The starting design is a 113-residue nanobody that sits with all three CDR loops against its target, the killer suppression protein HigA from Pseudomonas.

Target sequence: MSLDISYSDKKLRNICEKESVAKRHFPLAVVRTLHRRIDDICAADDLFDLPVTLDFLSRIPPGSFSIALSEGYSALFCAVDQKMPTDVHGNVNWQMVRRIKLVEISRDA

Starting nanobody: DVQLVESGGGLVQPGGSLRLSCAASESDFFIYAMAWYRQGPGEQRELVAVILSKDIINYADSVKGRFTISRDNAKNMVYLLMSNLRPEDTAVYYCNRLRGGPWGQGTQVTVSS

The two are predicted to dock like this:
């Protein structure tokens, strides 16, 4: 059982899959970190297998988190499991999330 | 930073409709999660609608069922279709990245009989 990643836009998928495309949009260090994080996700069984700290965002619509990249950039994801796993308080049970979608890559404001 | 220009506001009677537009200057618009916010008289700016992707959309409870957010990444546009407007929807409406950034001038929506 592994994480499944999808993308909000075809162009965003191309950025995550092709270094030559990504370099047109971001500094090289950010591109390399991004691609390492995508590889980590593809190899992981769940979000807590990732070798980085996740920033879970309670004010953004339920099921969102970010992963820091280099140079102040971050990648924003949301959970897209068909049946959202929740705990007894109705909060997302992140340990059970299996499907995520990348929705933004930007420098933190 | 992305520059954003809101338009489409106006004066409308209760029950009426308006379509707000948000034009972005940056060609990489597709990399941003986008949102509409509003600020009523003497109030803090509040989140109205969020579009993370074409099929991942969230609304404030006060506007759910009446407002529709959409985006056209090819044209660098975000839209807010407002239907069945109420006096409490009166506000300056702003678009921005969900994660924040510089605010535009906004567009005034006034719902009054």
């Amino acid at each position: 059982m592994s994480l499944d990643i999808s993308y909000s836009d075809k162009k965003l998928r191309n950025i995550c899959e092709k270094e030559s495309v990504a370099k047109r949009h971001f500094p090289l260090a950010v591109v390399r970190t991004l691609h390492r994080r995508i590889d980590d996700i593809c190899a992981a069984d769940d979000l807590f297998d990732l070798p980085v700290t996740l920033d879970f965002l309670s004010r953004i619509p339920p099921g969102s988190f970010s992963i820091a990249l280099s140079e102040g950039y971050s990648a924003l994801f949301c959970a897209v499991d068909q049946k959202m796993p929740t705990d007894v308080h109705g909060n997302v049970n992140w340990q059970m999330v299996r499907r995520i979608k990348l929705v933004e890559i930007s420098r933190d404001a | 930073d992305v520059q954003l220009v809101e338009s489409g506001g106006g004066l409308v009677q209760p029950g009426g409709s308006l379509r707000l537009s948000c034009a972005a200057s940056e060609s990489d618009f597709f990399i941003y999660a986008m949102a509409w916010y509003r600020q009523g008289p003497g109030e803090q700016r509040e989140l109205v609608a969020v579009i993370l992707s074409k099929d991942i959309i969230n609304y404030a409870d006060s506007v759910k069922g009446r407002f529709t957010i959409s985006r056209d990444n090819a044209k660098n546009m975000v839209y807010l279709l407002m239907s069945n407007l109420r006096p409490e929807d009166t506000a300056v409406y702003y678009c921005n990245r969900l994660r924040g950034g510089p605010w535009g001038q906004g567009t005034q929506v006034t719902v009054s009989s």

Numbering is sequential along each chain, not by an antibody scheme. In CDR1, Phe30 lies against a largely helical patch of the target, while Ile31 and Ala33 make backbone hydrogen bonds to a target strand. CDR2 covers target Pro61, Cys78 and Val103, and CDR3 reaches target Ile60, Ser74 and Asp108. All structures and outcomes here are computed predictions, so real binding may differ.

Q: How does A33Y/D55Y change affinity for the target?

A: It is predicted to lower it sharply. Binder Ala33 sits against target Glu104, and binder Asp55 only grazes target Lys101. The variant has no reliable pose. A tyrosine may be too bulky so close to the strand, though either substitution could be responsible.

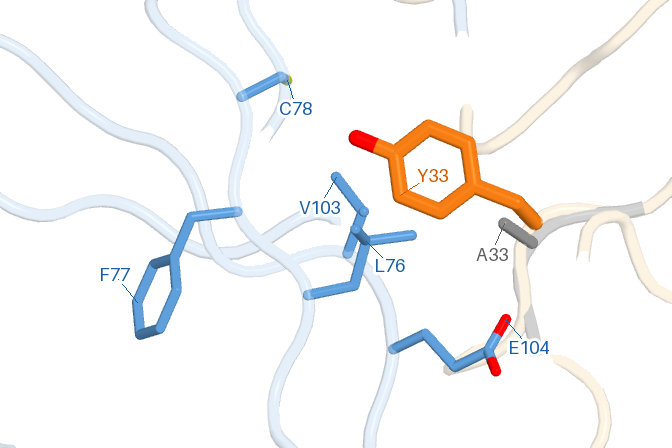
A33Y laid onto the earlier pose, with the old side chain gray, the new one orange, and target Leu76, Val103 and Glu104 blue. Here and below, any dashes link polar atoms that lie close in one sampled model; the text follows the consensus of the predictions, so the two can differ.

Q: Would swapping the incumbent, the best design so far, for the F30H/R97L variant improve our hit?

A: No, a large setback is predicted. Binder Phe30 contacts target Asp9, Lys11, Leu12, Ile15 and His25, while binder Arg97 hydrogen-bonds to the backbone of target Arg107. The variant cannot be placed with confidence. A more polar ring may suit that partly greasy patch poorly, and CDR3 also loses a charge.

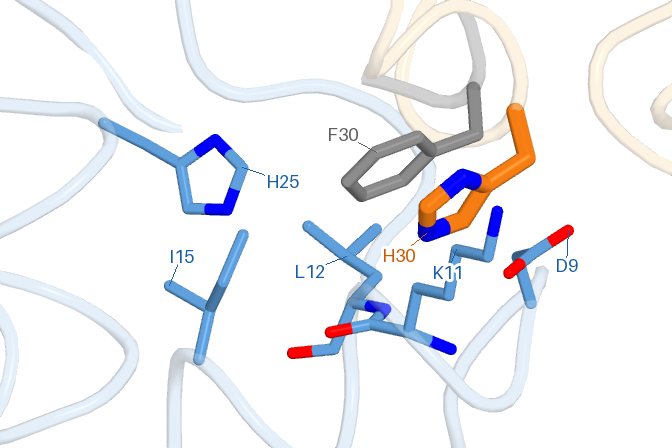
F30H laid onto the earlier pose, beside target Lys11, Leu12, Ile15 and His25.

Q: How would you characterise the impact of I31V/A33V on the bound state?

A: The modelled bound state is greatly stabilised, and this variant becomes the incumbent. Binder residue 31 shifts from target Phe26 to Leu12, and Val33 packs against target Val103. The backbone hydrogen bonds to target Ile105 and Glu104 survive, though CDR2 loses contact with target Cys78. Valine is compact and favors an extended backbone, which plausibly suits pairing with a strand, but neither substitution can be credited alone.

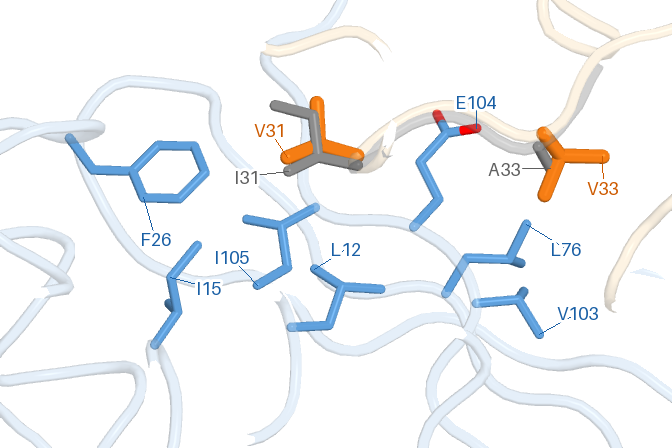
I31V/A33V with target Leu12, Phe26, Val103, Glu104 and Ile105.

Q: What does D28E/I56F do to affinity?

A: A steep drop is expected. Binder Asp28 hydrogen-bonds to target His25, and binder Ile56 rests on target Lys101. Both replacements are larger, but with no trustworthy pose, crowding is only a guess.

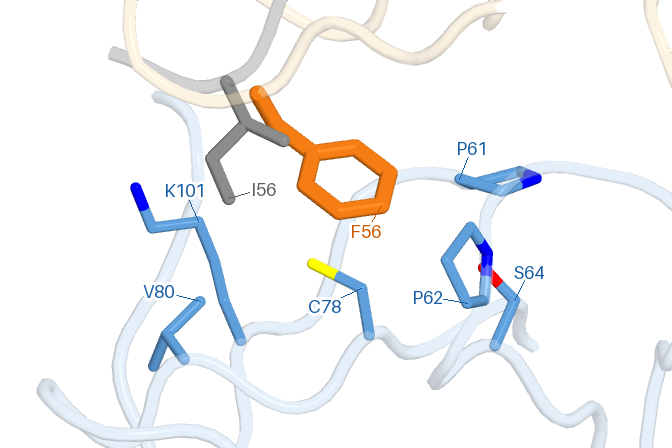
I56F with target Pro61, Pro62, Cys78 and Lys101.

Q: Would R97D/R99H improve on the incumbent?

A: No, it is a major predicted setback, with no dependable pose. In the incumbent, Arg97 forms a salt bridge with target Glu104 and a hydrogen bond with target Ser106, and Arg99 does likewise with target Asp108 and Ser74. Removing both arginines and adding a carboxylate probably mismatches this acidic surface.

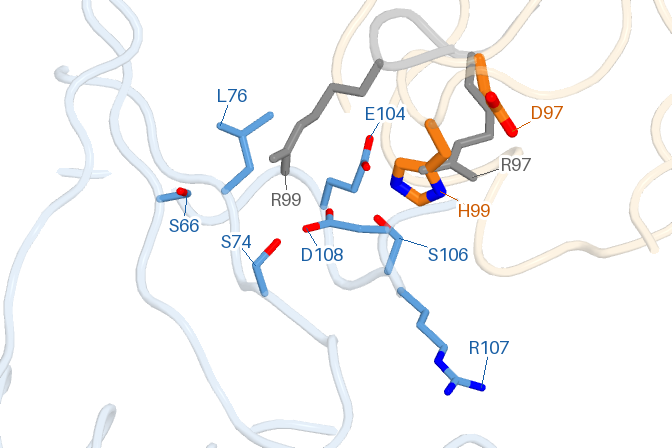
R97D/R99H laid onto the earlier pose, near target Ser74, Glu104, Ser106 and Asp108.

Q: How does Y32N/S53G affect the bound state?

A: It is strongly destabilised in the prediction, and no clear pose emerges. Binder Tyr32 lies on target Ser106, and binder Ser53 on target Ser8. Shrinking both may remove useful packing, and glycine could also loosen CDR2.

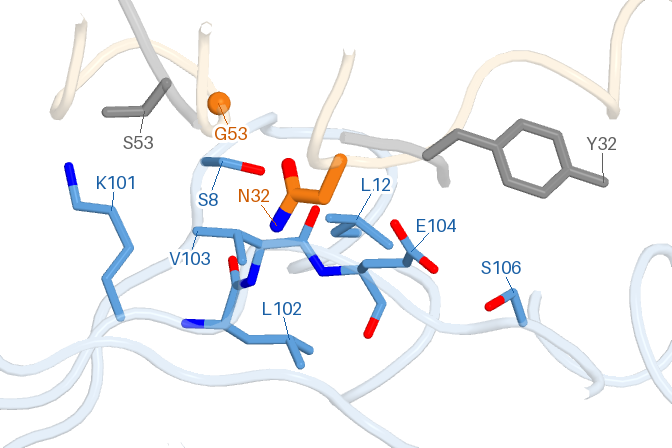
Y32N/S53G laid onto the earlier pose, near target Ser8, Glu104 and Ser106.

Q: How does L52Y/R97N change affinity?

A: Predicted affinity falls a long way. Binder Leu52 fits against target Pro61 and Val103, where tyrosine may lack room, and asparagine cannot reproduce the salt bridge from binder Arg97 to target Glu104. The variant's placement is too uncertain to separate these explanations.

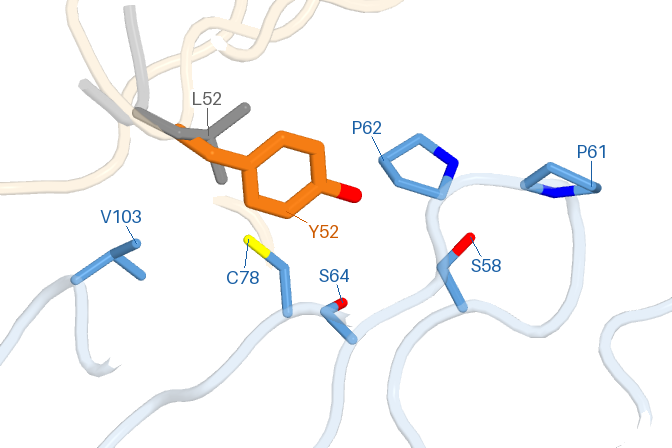
L52Y with target Pro61, Pro62, Cys78 and Val103.

Q: Would moving to V31A/S53N give a better hit?

A: No, the computed result is far worse, without a credible pose. Binder Val31 touches target Leu12, and binder Ser53 touches target Ser8. Alanine could still make the backbone bond to target Ile105 but offers less hydrophobic surface, while asparagine may fit poorly in the serine's place.

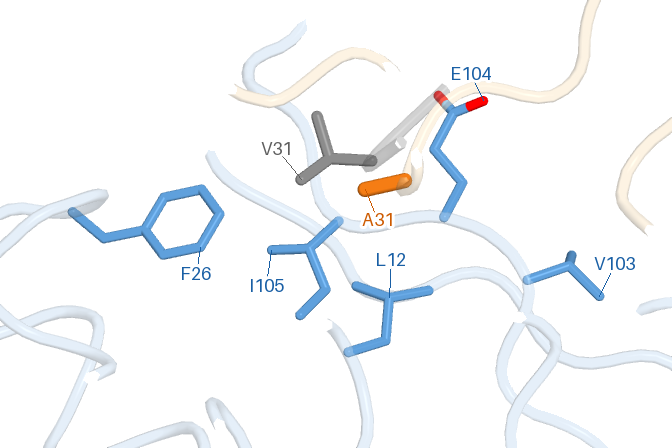
V31A laid onto the earlier pose, near target Leu12, Phe26 and Ile105.

Q: What is the impact of K54P/N58Y on the bound state?

A: The modelled complex is stabilised, and both substitutions carry forward. Binder Asn58 only brushes target Pro62, whereas Tyr58 packs against target Pro61. Binder Lys54 has no lasting contact and Pro54 just reaches target Ser8, but neighbouring binder Asp55 gains a salt bridge to target Lys101. Aromatic rings pack well on proline, and Pro54 may steady the loop, so either could contribute.

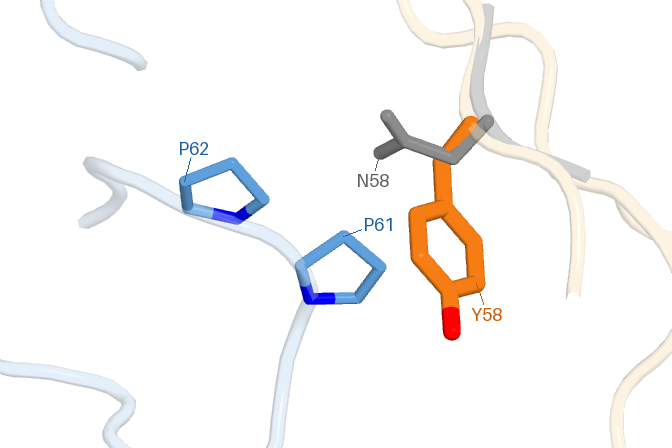
N58Y with target Pro61 and Pro62.

Q: How does affinity respond to F30Y/L98E?

A: It is predicted to fall. Binder Tyr30 retains target Lys11, Leu12 and Ile15 but trades His25 for Asp9. Binder residue 98 gives up packing on target Ile60 for a salt bridge with target Arg59, and binder Arg99 gains a hydrogen bond to target Ser106. The new polar contacts apparently do not repay the lost packing.

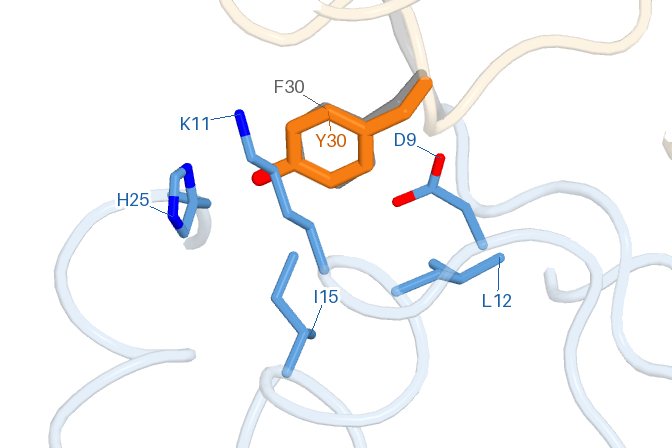
F30Y with target Asp9, Lys11, Leu12, Ile15 and His25.

Q: Would replacing the incumbent with R97N/R99Y be an improvement?

A: No, a severe setback is expected. Both binder arginines pair with target Glu104, and Arg99 also pairs with target Asp108. Neutral replacements cannot form these salt bridges, which may be why the variant finds no convincing pose.

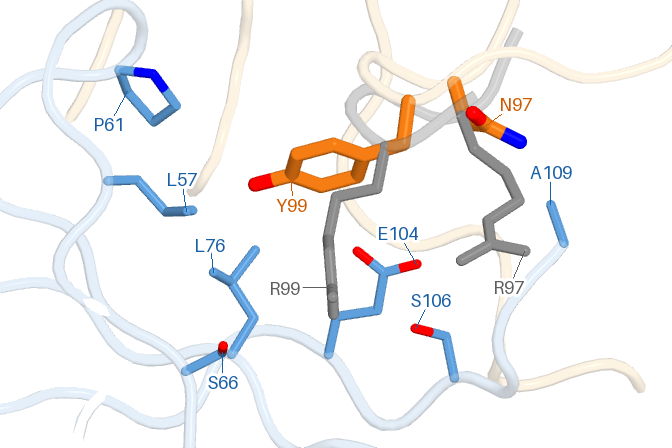
R97N/R99Y with target Leu76, Glu104 and Ser106.

Q: What happens to the bound state with V50Y/L52T?

A: It is heavily destabilised in the model. Binder Tyr50 presses on target Pro61, which Val50 hardly reaches, and Thr52 keeps the leucine's contact with target Val103. Despite some new packing elsewhere, binder Tyr58 loses target Pro61, and binder Arg99 loses its bonds to target Ser74 and Glu104. The new ring may displace a better contact.

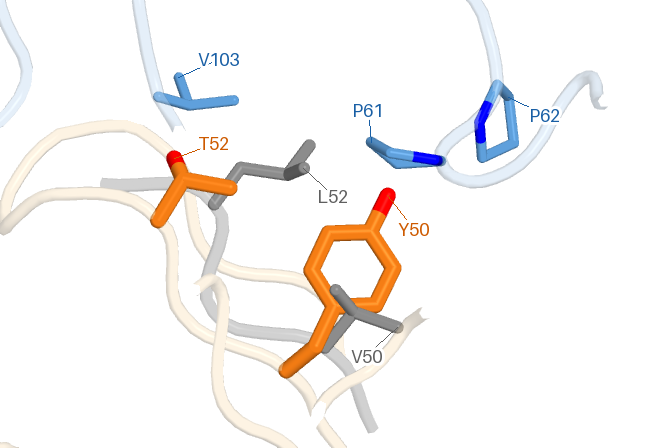
V50Y/L52T with target Pro61, Pro62 and Val103.

Q: How does R97K/L98F change affinity for the target?

A: It is predicted to raise it, making this the new incumbent. Binder Phe98 keeps the leucine's contact with target Ile60, perhaps covering it more fully. Binder Lys97 holds neither of the arginine's bonds to target Glu104 and Ser106, but binder Arg99 picks up Ser106. Direct contact from position 97 thus seems dispensable here, although its charge may still help.

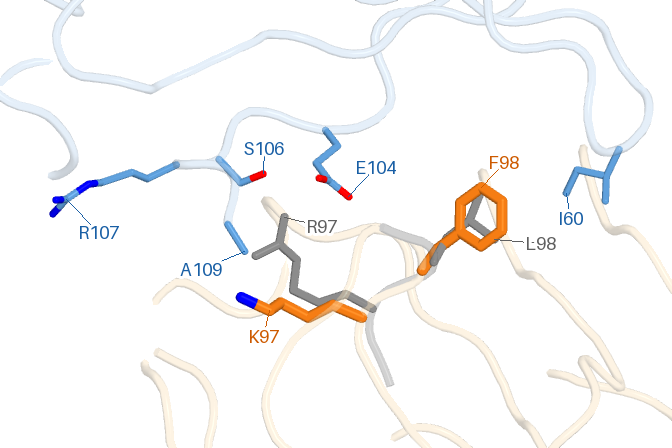
R97K/L98F with target Ile60, Glu104 and Ser106.

Q: Would the F30I/R99K variant improve our hit?

A: No, it is predicted to be much worse. Binder Ile30 retains only target Lys11, losing Leu12, Ile15 and His25. Binder Lys99 still hydrogen-bonds to target Ser74 and Ser106, but leaves Leu76 and switches its salt bridge from Glu104 to Asp108. Reduced packing at either site could explain the result.

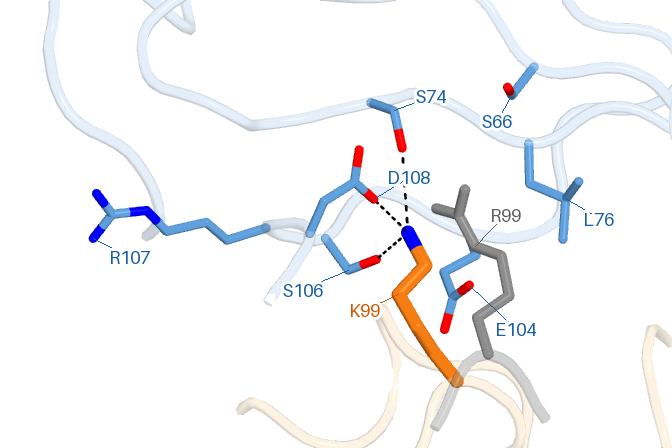
R99K with target Ser74, Leu76, Glu104, Ser106 and Asp108.

Q: How would you characterise the effect of V31F/Y58N on the bound state?

A: The computed complex is greatly destabilised. Binder Phe31 adds contacts with target Ile15, His25 and Phe26, but binder Asp28 stops packing on that histidine. Binder residues 58 and 50 both lose target Ile60. Giving up the tyrosine may be costly, or the new ring may crowd CDR1 despite its extra contacts.

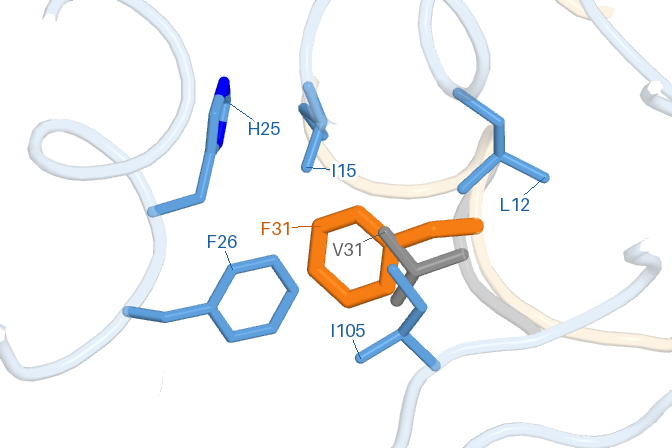
V31F with target Leu12, Ile15, His25 and Phe26.

Q: What does D28L/R99N do to affinity?

A: It is expected to lower it. Binder Leu28 still touches target His25 but cannot hydrogen-bond to it, and binder Phe30 loses that residue too. Binder Asn99 keeps none of the arginine's contacts with target Ser74, Leu76, Glu104 and Ser106, presumably being too short and uncharged.

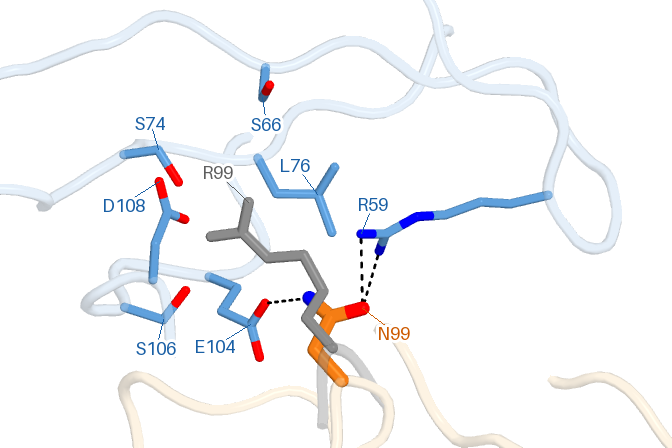
R99N with target Ser74, Leu76, Glu104 and Ser106.

Q: Would swapping the incumbent for F30V/Y32K help?

A: No, the prediction is a large setback. Binder Val30 holds only target Lys11, and Lys32 skims target Glu104 where the tyrosine packs on target Ser106. Other contacts shift around target Ile60, Pro61 and Pro62. As with isoleucine, a branched side chain at 30 seems unable to span the helical patch.

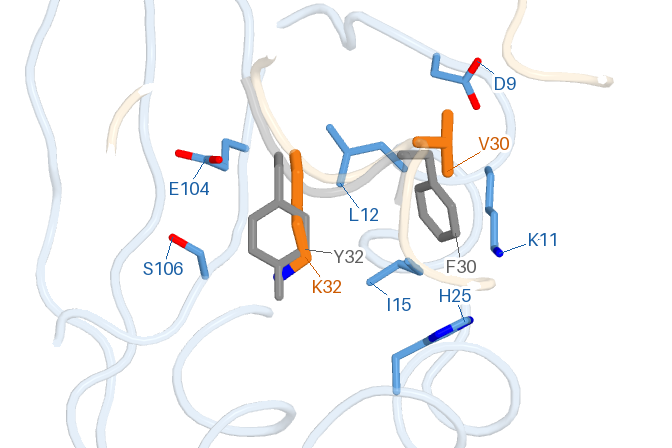
F30V/Y32K with target Lys11, Leu12, Ile15, His25, Glu104 and Ser106.

Q: How does D28L/S53Y affect the bound state?

A: It is predicted to be severely destabilised, with no reliable pose. The incumbent's Asp28 hydrogen-bonds to target His25, and its Ser53 rests on target Ser8. The earlier trial containing D28L retains a pose, so suspicion falls on the bulk of Tyr53, without proof.

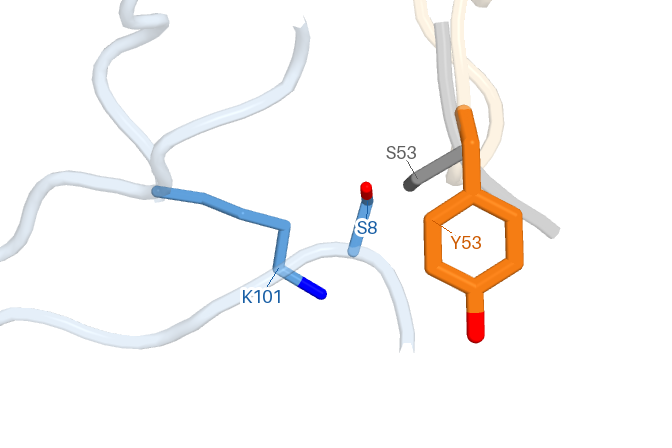
S53Y with target Ser8 and Lys101.

The best design overall carries I31V/A33V/K54P/N58Y/R97K/L98F. It has a confidently modelled interface and is predicted to bind far better than the start.

Final nanobody: DVQLVESGGGLVQPGGSLRLSCAASESDFFVYVMAWYRQGPGEQRELVAVILSPDIIYYADSVKGRFTISRDNAKNMVYLLMSNLRPEDTAVYYCNKFRGGPWGQGTQVTVSS

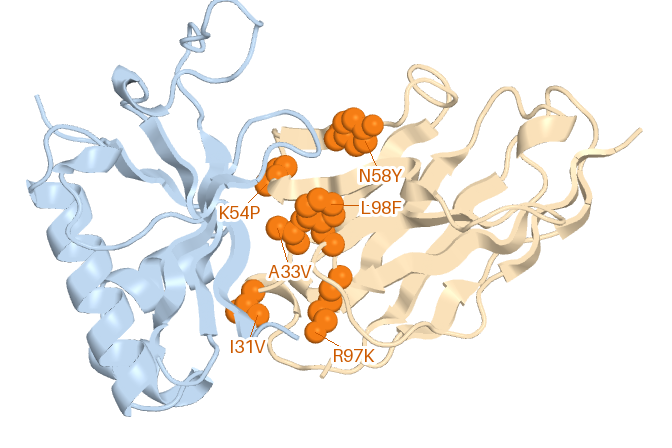
The final complex, with the target pale blue, the binder pale orange and the substituted side chains as orange spheres.

Because the substitutions come in pairs, preferences at single positions are inferences. In CDR1, the predictions favor Phe30 across target Lys11, Leu12, Ile15 and His25, with compact valines at 31 and 33 along the target strand. Binder Asp28 and Tyr32 support these at target His25 and Ser106. In CDR2, they favor aliphatic side chains at 50, 52 and 56, a small serine at 53, and Pro54 together with Tyr58, which covers target Ile60 and Pro61 while binder Asp55 pairs with target Lys101. In CDR3, they favor a positive residue at 97, a hydrophobic one such as phenylalanine at 98, and Arg99 reaching target Ser74, Leu76, Glu104 and Ser106.

The predictions argue against replacing binder Phe30, removing positive charge from CDR3, or putting large aromatic rings at binder positions 31, 33, 50, 52, 53 and 56.